# Nanobody mutations against a Klebsiella pneumoniae glycosyltransferase

The target is a glycosyltransferase from Klebsiella pneumoniae: MPFDIKFFIFVGYDFLRIGLKFILNGIAHCDKKSLENITLLIISRDNPDEYIKQAKKIGIYDICFFLGEIKDVSPYFNISDFAFLMSDYEPFGLVGIEAMASGNILLSTGVDGIADYLIDGENGYITPRTSEHVTHVVTQCLNLEVDVKNNMLINAYNTAQSYAWDKIALEYSEVISKYKKEYCK

The starting nanobody, numbered sequentially along its chain: QVQLVESGGGLVQAGGSLRLSCAASGNFGVVALVGWYRQTPGSQRELVATILYADGSYAGNTNYVDSVKGRFTISGDNAKNTVYLQMSSLKPEDTAVYYCNLRSAGYSDSGRYNYWGQGTQVTVSS

All structures and binding outcomes here are computed, not measured.

## Step 1: G111L

Problem: What happens when G111L adds a hydrophobic side chain to the binder's CDR3?

Solution: Predicted binding is essentially unchanged. Neither glycine nor leucine keeps a steady contact with the target, so the added bulk apparently has nothing to rest against. The starting design remains the running best.

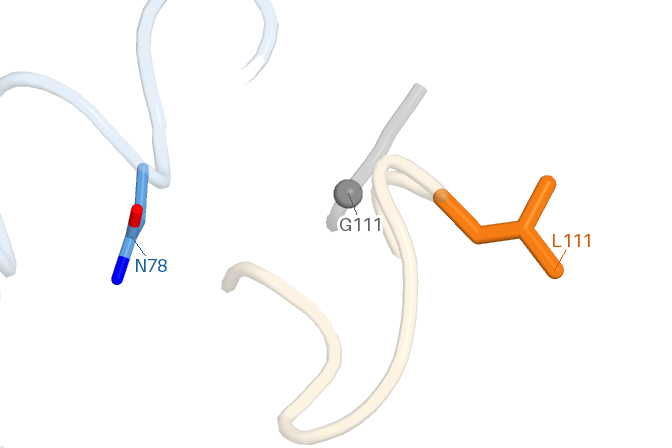
G111L near target N78, with the old side chain gray, the new one orange and target residues blue. Only one of the repeated predictions is pictured each time, with dashes for its possible hydrogen bonds; the text counts only contacts that most of the models share.

## Step 2: A105N

Problem: How does the polar mutation A105N in CDR3 affect the design?

Solution: It makes predicted binding much weaker and is discarded. Alanine lies against N78 and I79 in a target helix, whereas the asparagine variant cannot be placed reliably. A larger side chain may not fit so close to the helix.

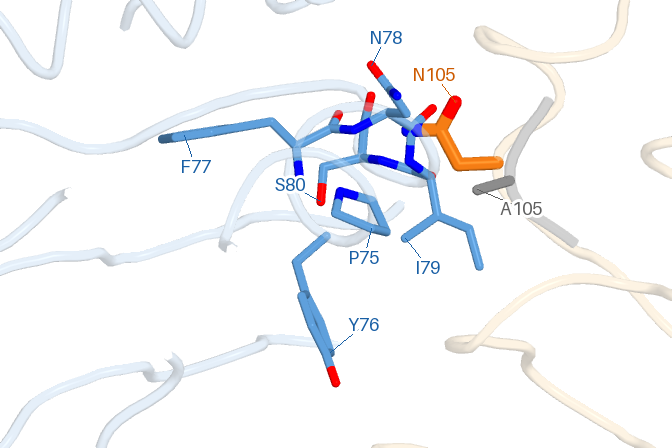
A105N laid onto the earlier design's pose, beside target residues P75 to S80.

## Step 3: D55W

Problem: What follows when D55W puts a large aromatic ring into CDR2?

Solution: Predicted binding is far weaker, so aspartate stays. The backbone of D55 hydrogen-bonds to target Y76, and with tryptophan no dependable pose emerges. Aspartate often stabilizes turns, so replacing it may disturb the loop that presents this backbone.

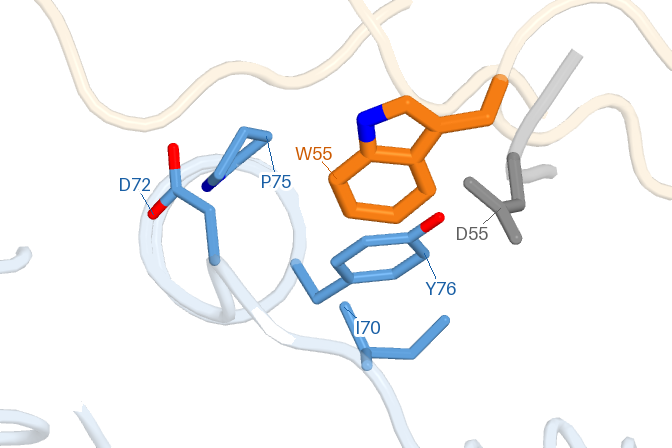
D55W laid onto the earlier design's pose, near target I70, D72, P75 and Y76.

## Step 4: S104D

Problem: Does the negative charge of S104D change how CDR3 performs?

Solution: Yes, predicted binding weakens, and the mutation is dropped. Serine only grazes target I79, yet the aspartate variant has no trustworthy pose. So light a contact explains little, and serine may matter more for the loop's shape.

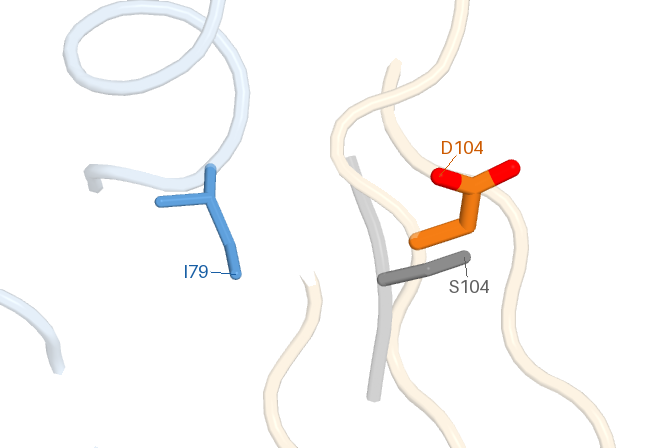
S104D beside target I79.

## Step 5: L33G

Problem: What is the effect of removing a CDR1 side chain with L33G?

Solution: The variant has weaker predicted binding and is set aside. Leucine nestles against target I5 and F7, while glycine makes no lasting contact. The pose shifts, and binder R103 loses its hydrogen bond to the target's I5 backbone. Leucine's fit on this hydrophobic patch probably helps seat the nanobody.

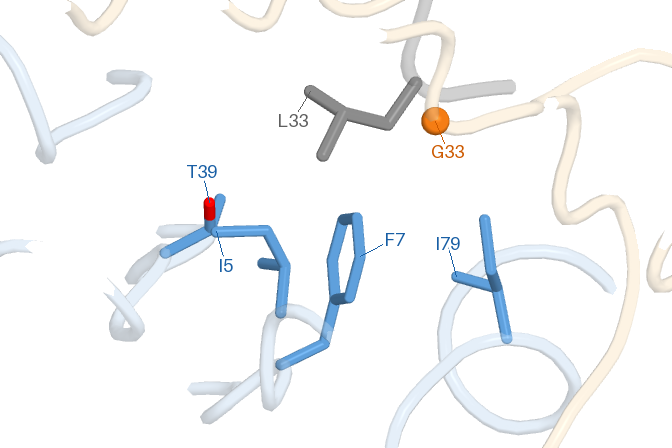
L33G with target I5, F7, T39 and I79.

## Step 6: A105I

Problem: How does the design respond to a branched hydrophobic residue in CDR3, A105I?

Solution: Predicted binding becomes much weaker, and alanine is retained. Its snug contact with target N78 and I79 gives way to an uncertain pose. Polar and nonpolar replacements both do badly, which suggests that size is the constraint.

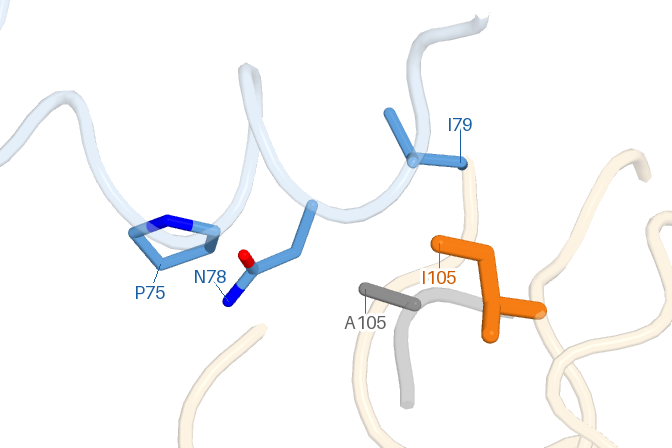
A105I with target P75, N78 and I79.

## Step 7: L33I

Problem: What does the swap between isomers, L33I, do in CDR1?

Solution: It gives weaker predicted binding, so leucine stays. The isoleucine variant yields no reliable pose, leaving its contacts unknown. Isoleucine is similarly hydrophobic but branches nearer the backbone, so target I5 and F7 seem to need leucine's particular shape.

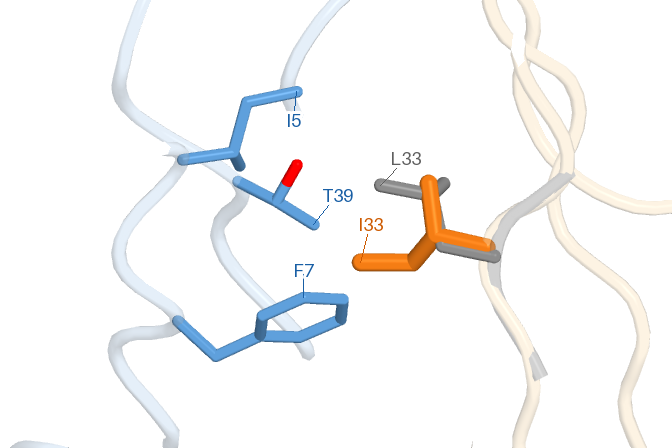
L33I laid onto the earlier design's pose, near target I5, F7 and T39.

## Step 8: N114F

Problem: What comes of N114F, an aromatic mutation late in CDR3?

Solution: Predicted binding stays about level, and the running best stands. Asparagine rests on F3 near the target's N-terminus, but phenylalanine finds no stable partner. That contact appears dispensable.

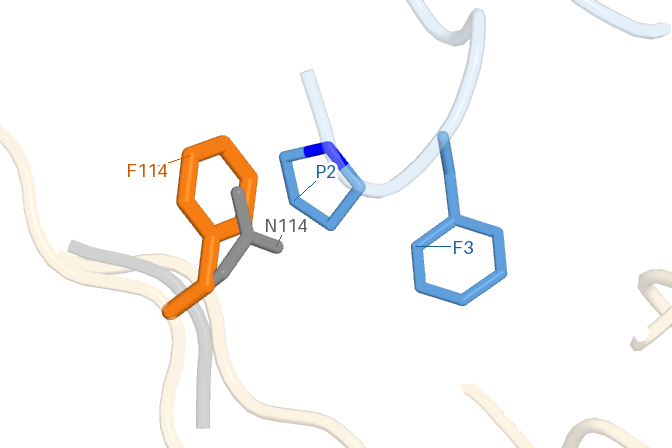
N114F near target P2 and F3.

## Step 9: R103Q

Problem: How does the design fare when R103Q removes a positive charge from CDR3?

Solution: Predicted binding is much stronger, and this variant becomes the running best. Arginine lies against target F3 and F7, hydrogen-bonds to the backbones of I5 and I79, and forms a salt bridge with D81. Glutamine only brushes I5, F7 and I79, while the backbone of binder S108 gains a hydrogen bond to target N78.

The lost contacts do not explain the gain. Possibly a long, charged side chain is costly to bury among these hydrophobic residues, and a smaller neutral one lets CDR3 settle.

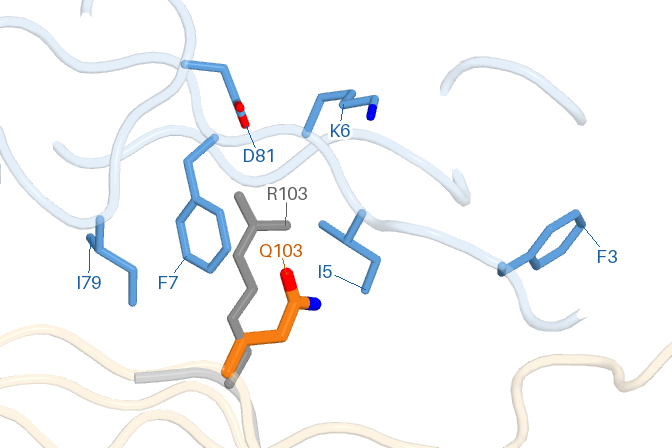
R103Q with target F3, I5, K6, F7, I79 and D81.

## Step 10: S104A

Problem: With R103Q in place, what does deleting a CDR3 hydroxyl through S104A do?

Solution: Predicted binding turns weaker, so serine is kept. Both residues merely skim target I79, but the variant loses the hydrogen bond from binder S108 to target N78. Since aspartate also does worse, serine's small polar side chain may support the loop's conformation.

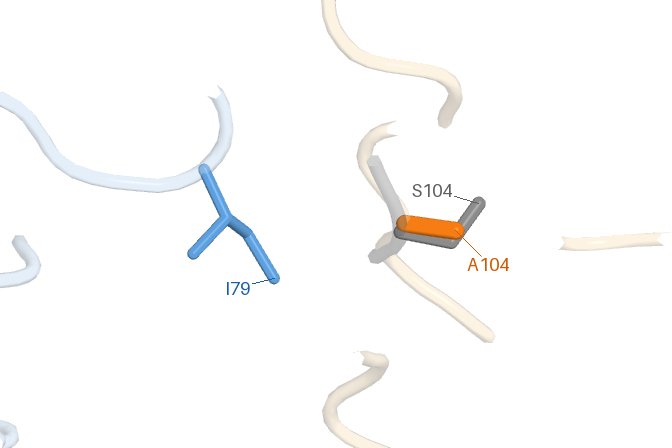
S104A beside target I79.

## Step 11: R112S

Problem: What results from R112S, which makes a long, basic CDR3 residue short and neutral?

Solution: Far weaker predicted binding results, and arginine stays. In the running best it presses on target I79, hydrogen-bonds to the I79 and S80 backbones, and pairs with D81 in a salt bridge. Serine keeps none of this. Binder G106 also loses its backbone hydrogen bond to target N78, and binder Y107 leaves target D72 and P75. A long, positive side chain here seems to anchor the wider loop.

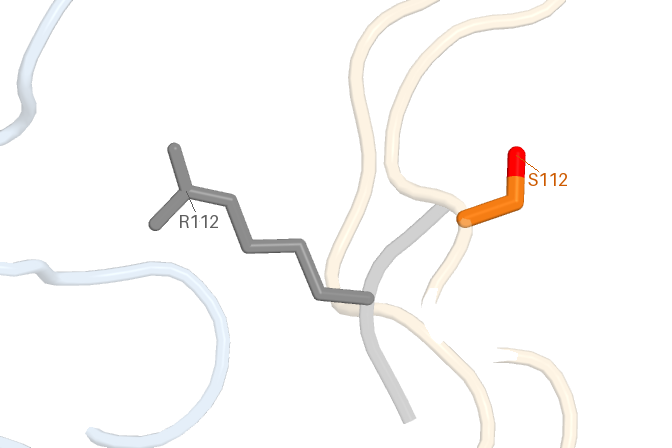
R112S with the old binder laid onto the new pose, and no target residue close enough to draw.

## Step 12: L52Y

Problem: How does L52Y, an aromatic mutation in CDR2, compare with the running best?

Solution: Its predicted binding is much weaker, and it is not carried forward. Leucine sits on F65 in a target strand. Tyrosine reaches L41 and L67 as well, and binder Y37 gains a hydrogen bond to the target's F3 backbone. These additions do not account for the loss, though the bulky ring or its hydroxyl may suit this nonpolar surface poorly.

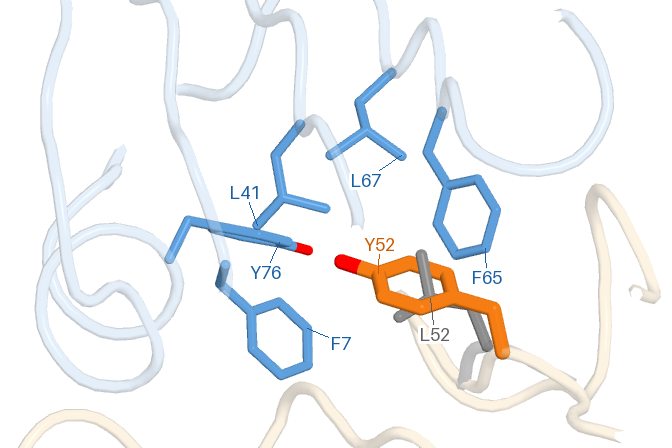
L52Y with target F7, L41, F65, L67 and Y76.

## Step 13: A32G

Problem: What changes when A32G takes a methyl group out of CDR1?

Solution: Predicted binding grows much stronger, making R103Q/A32G the running best. Alanine and glycine alike make only glancing contact with target I79. The gains lie elsewhere, as binder A59 settles onto target F65 and binder N63 onto target I63. Glycine's small size or backbone freedom may let the whole binding face seat better.

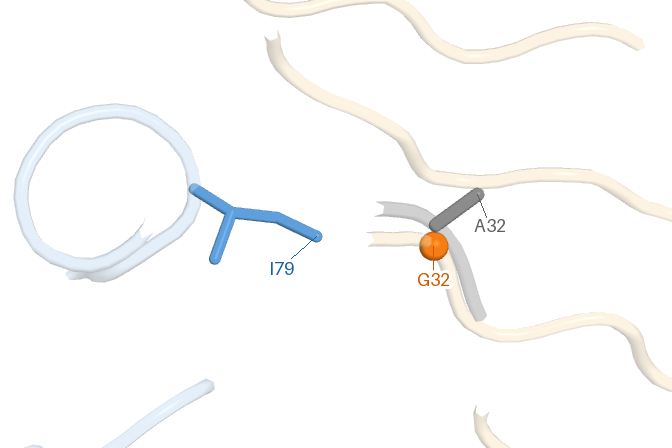
A32G beside target I79.

## Step 14: S108G

Problem: What does a glycine in CDR3, S108G, do to the running best?

Solution: Predicted binding hardly moves, and serine remains. Both residues hydrogen-bond to target N78 through their backbone, which probably explains why the side chain matters little.

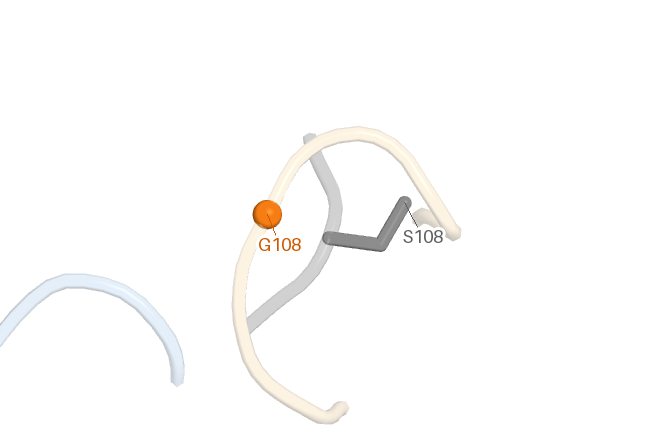
S108G, with no target residue close enough to draw.

## Step 15: Q103M

Problem: What happens when Q103M trades a CDR3 amide for a nonpolar side chain?

Solution: Predicted binding is comparable, so glutamine stays. In the running best, glutamine lies against target F7 and hydrogen-bonds to the I5 backbone. Methionine keeps only the F7 contact, suggesting that a neutral side chain of this size matters more than the hydrogen bond.

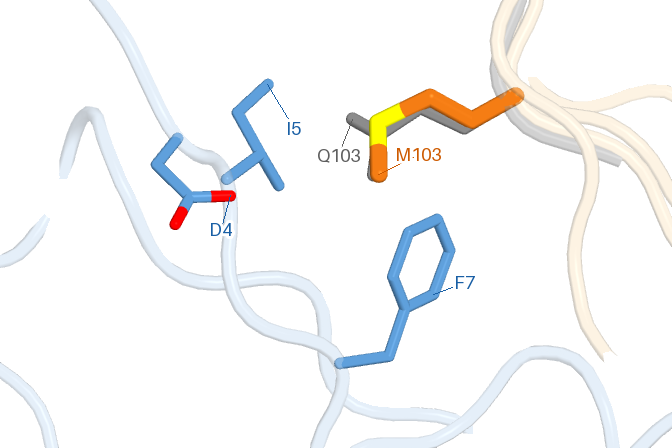
Q103M with target D4, I5 and F7.

## Step 16: R112K

Problem: What is the effect of exchanging basic residues in CDR3 with R112K?

Solution: There is no clear change in predicted binding, and arginine is retained. Lysine gives up the contact with target N78 but preserves the packing and backbone hydrogen bond at I79 and the salt bridge to D81. Binder W116 also picks up target P2. Set against serine's result, this points to reach and positive charge as the requirements.

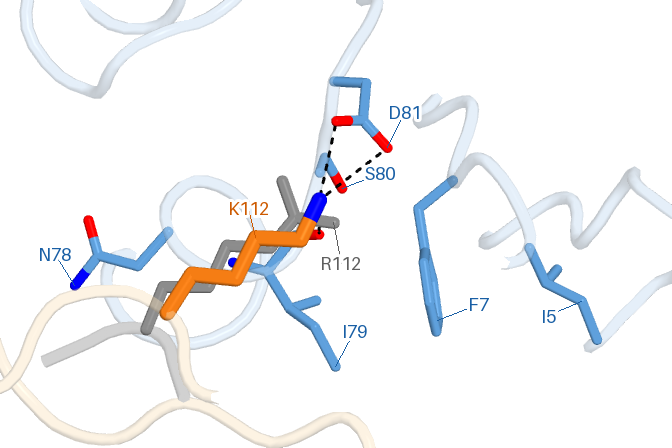
R112K with target I5, F7, N78, I79, S80 and D81.

## What this target wants from a binder

The best design overall is R103Q/A32G, with much stronger predicted binding than the start and a confidently modelled interface: QVQLVESGGGLVQAGGSLRLSCAASGNFGVVGLVGWYRQTPGSQRELVATILYADGSYAGNTNYVDSVKGRFTISGDNAKNTVYLQMSSLKPEDTAVYYCNLQSAGYSDSGRYNYWGQGTQVTVSS

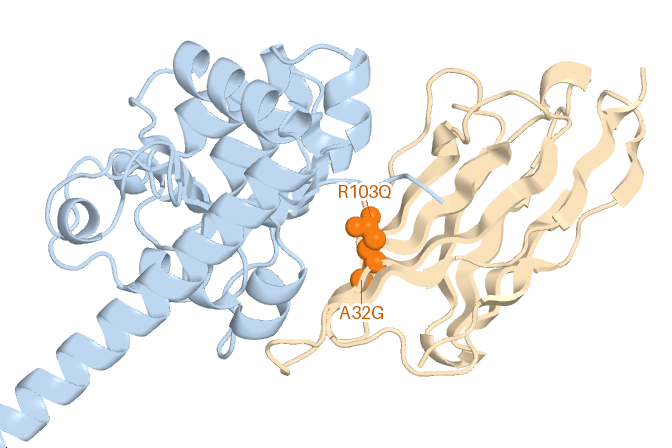
The final complex, with the target pale blue, the binder pale orange and the R103Q/A32G positions as orange spheres.

The predictions favor closely fitting side chains on the target's hydrophobic surface: binder L33 on I5 and F7, and binder L52 on L41 and F65. Binder V30 and V31 cover the target helix around P75 and Y76, and framework N61 hydrogen-bonds to the target backbone at Y61 and C64, though these positions are untested.

In the binder's CDR3, they favor neutral glutamine or methionine at 103, serine at 104, a small alanine at 105, and arginine or lysine at 112 to reach target D81. Glycine is preferred to alanine at CDR1 position 32, and aspartate to tryptophan at CDR2 position 55. Positions 108, 111 and 114 tolerate the mutations tried.

The predictions argue against arginine at 103, a short neutral residue at 112, glycine or isoleucine at 33, and added bulk at 52, 55 or 105. Extra contacts alone do not ensure stronger predicted binding, and both large gains come from making a side chain smaller.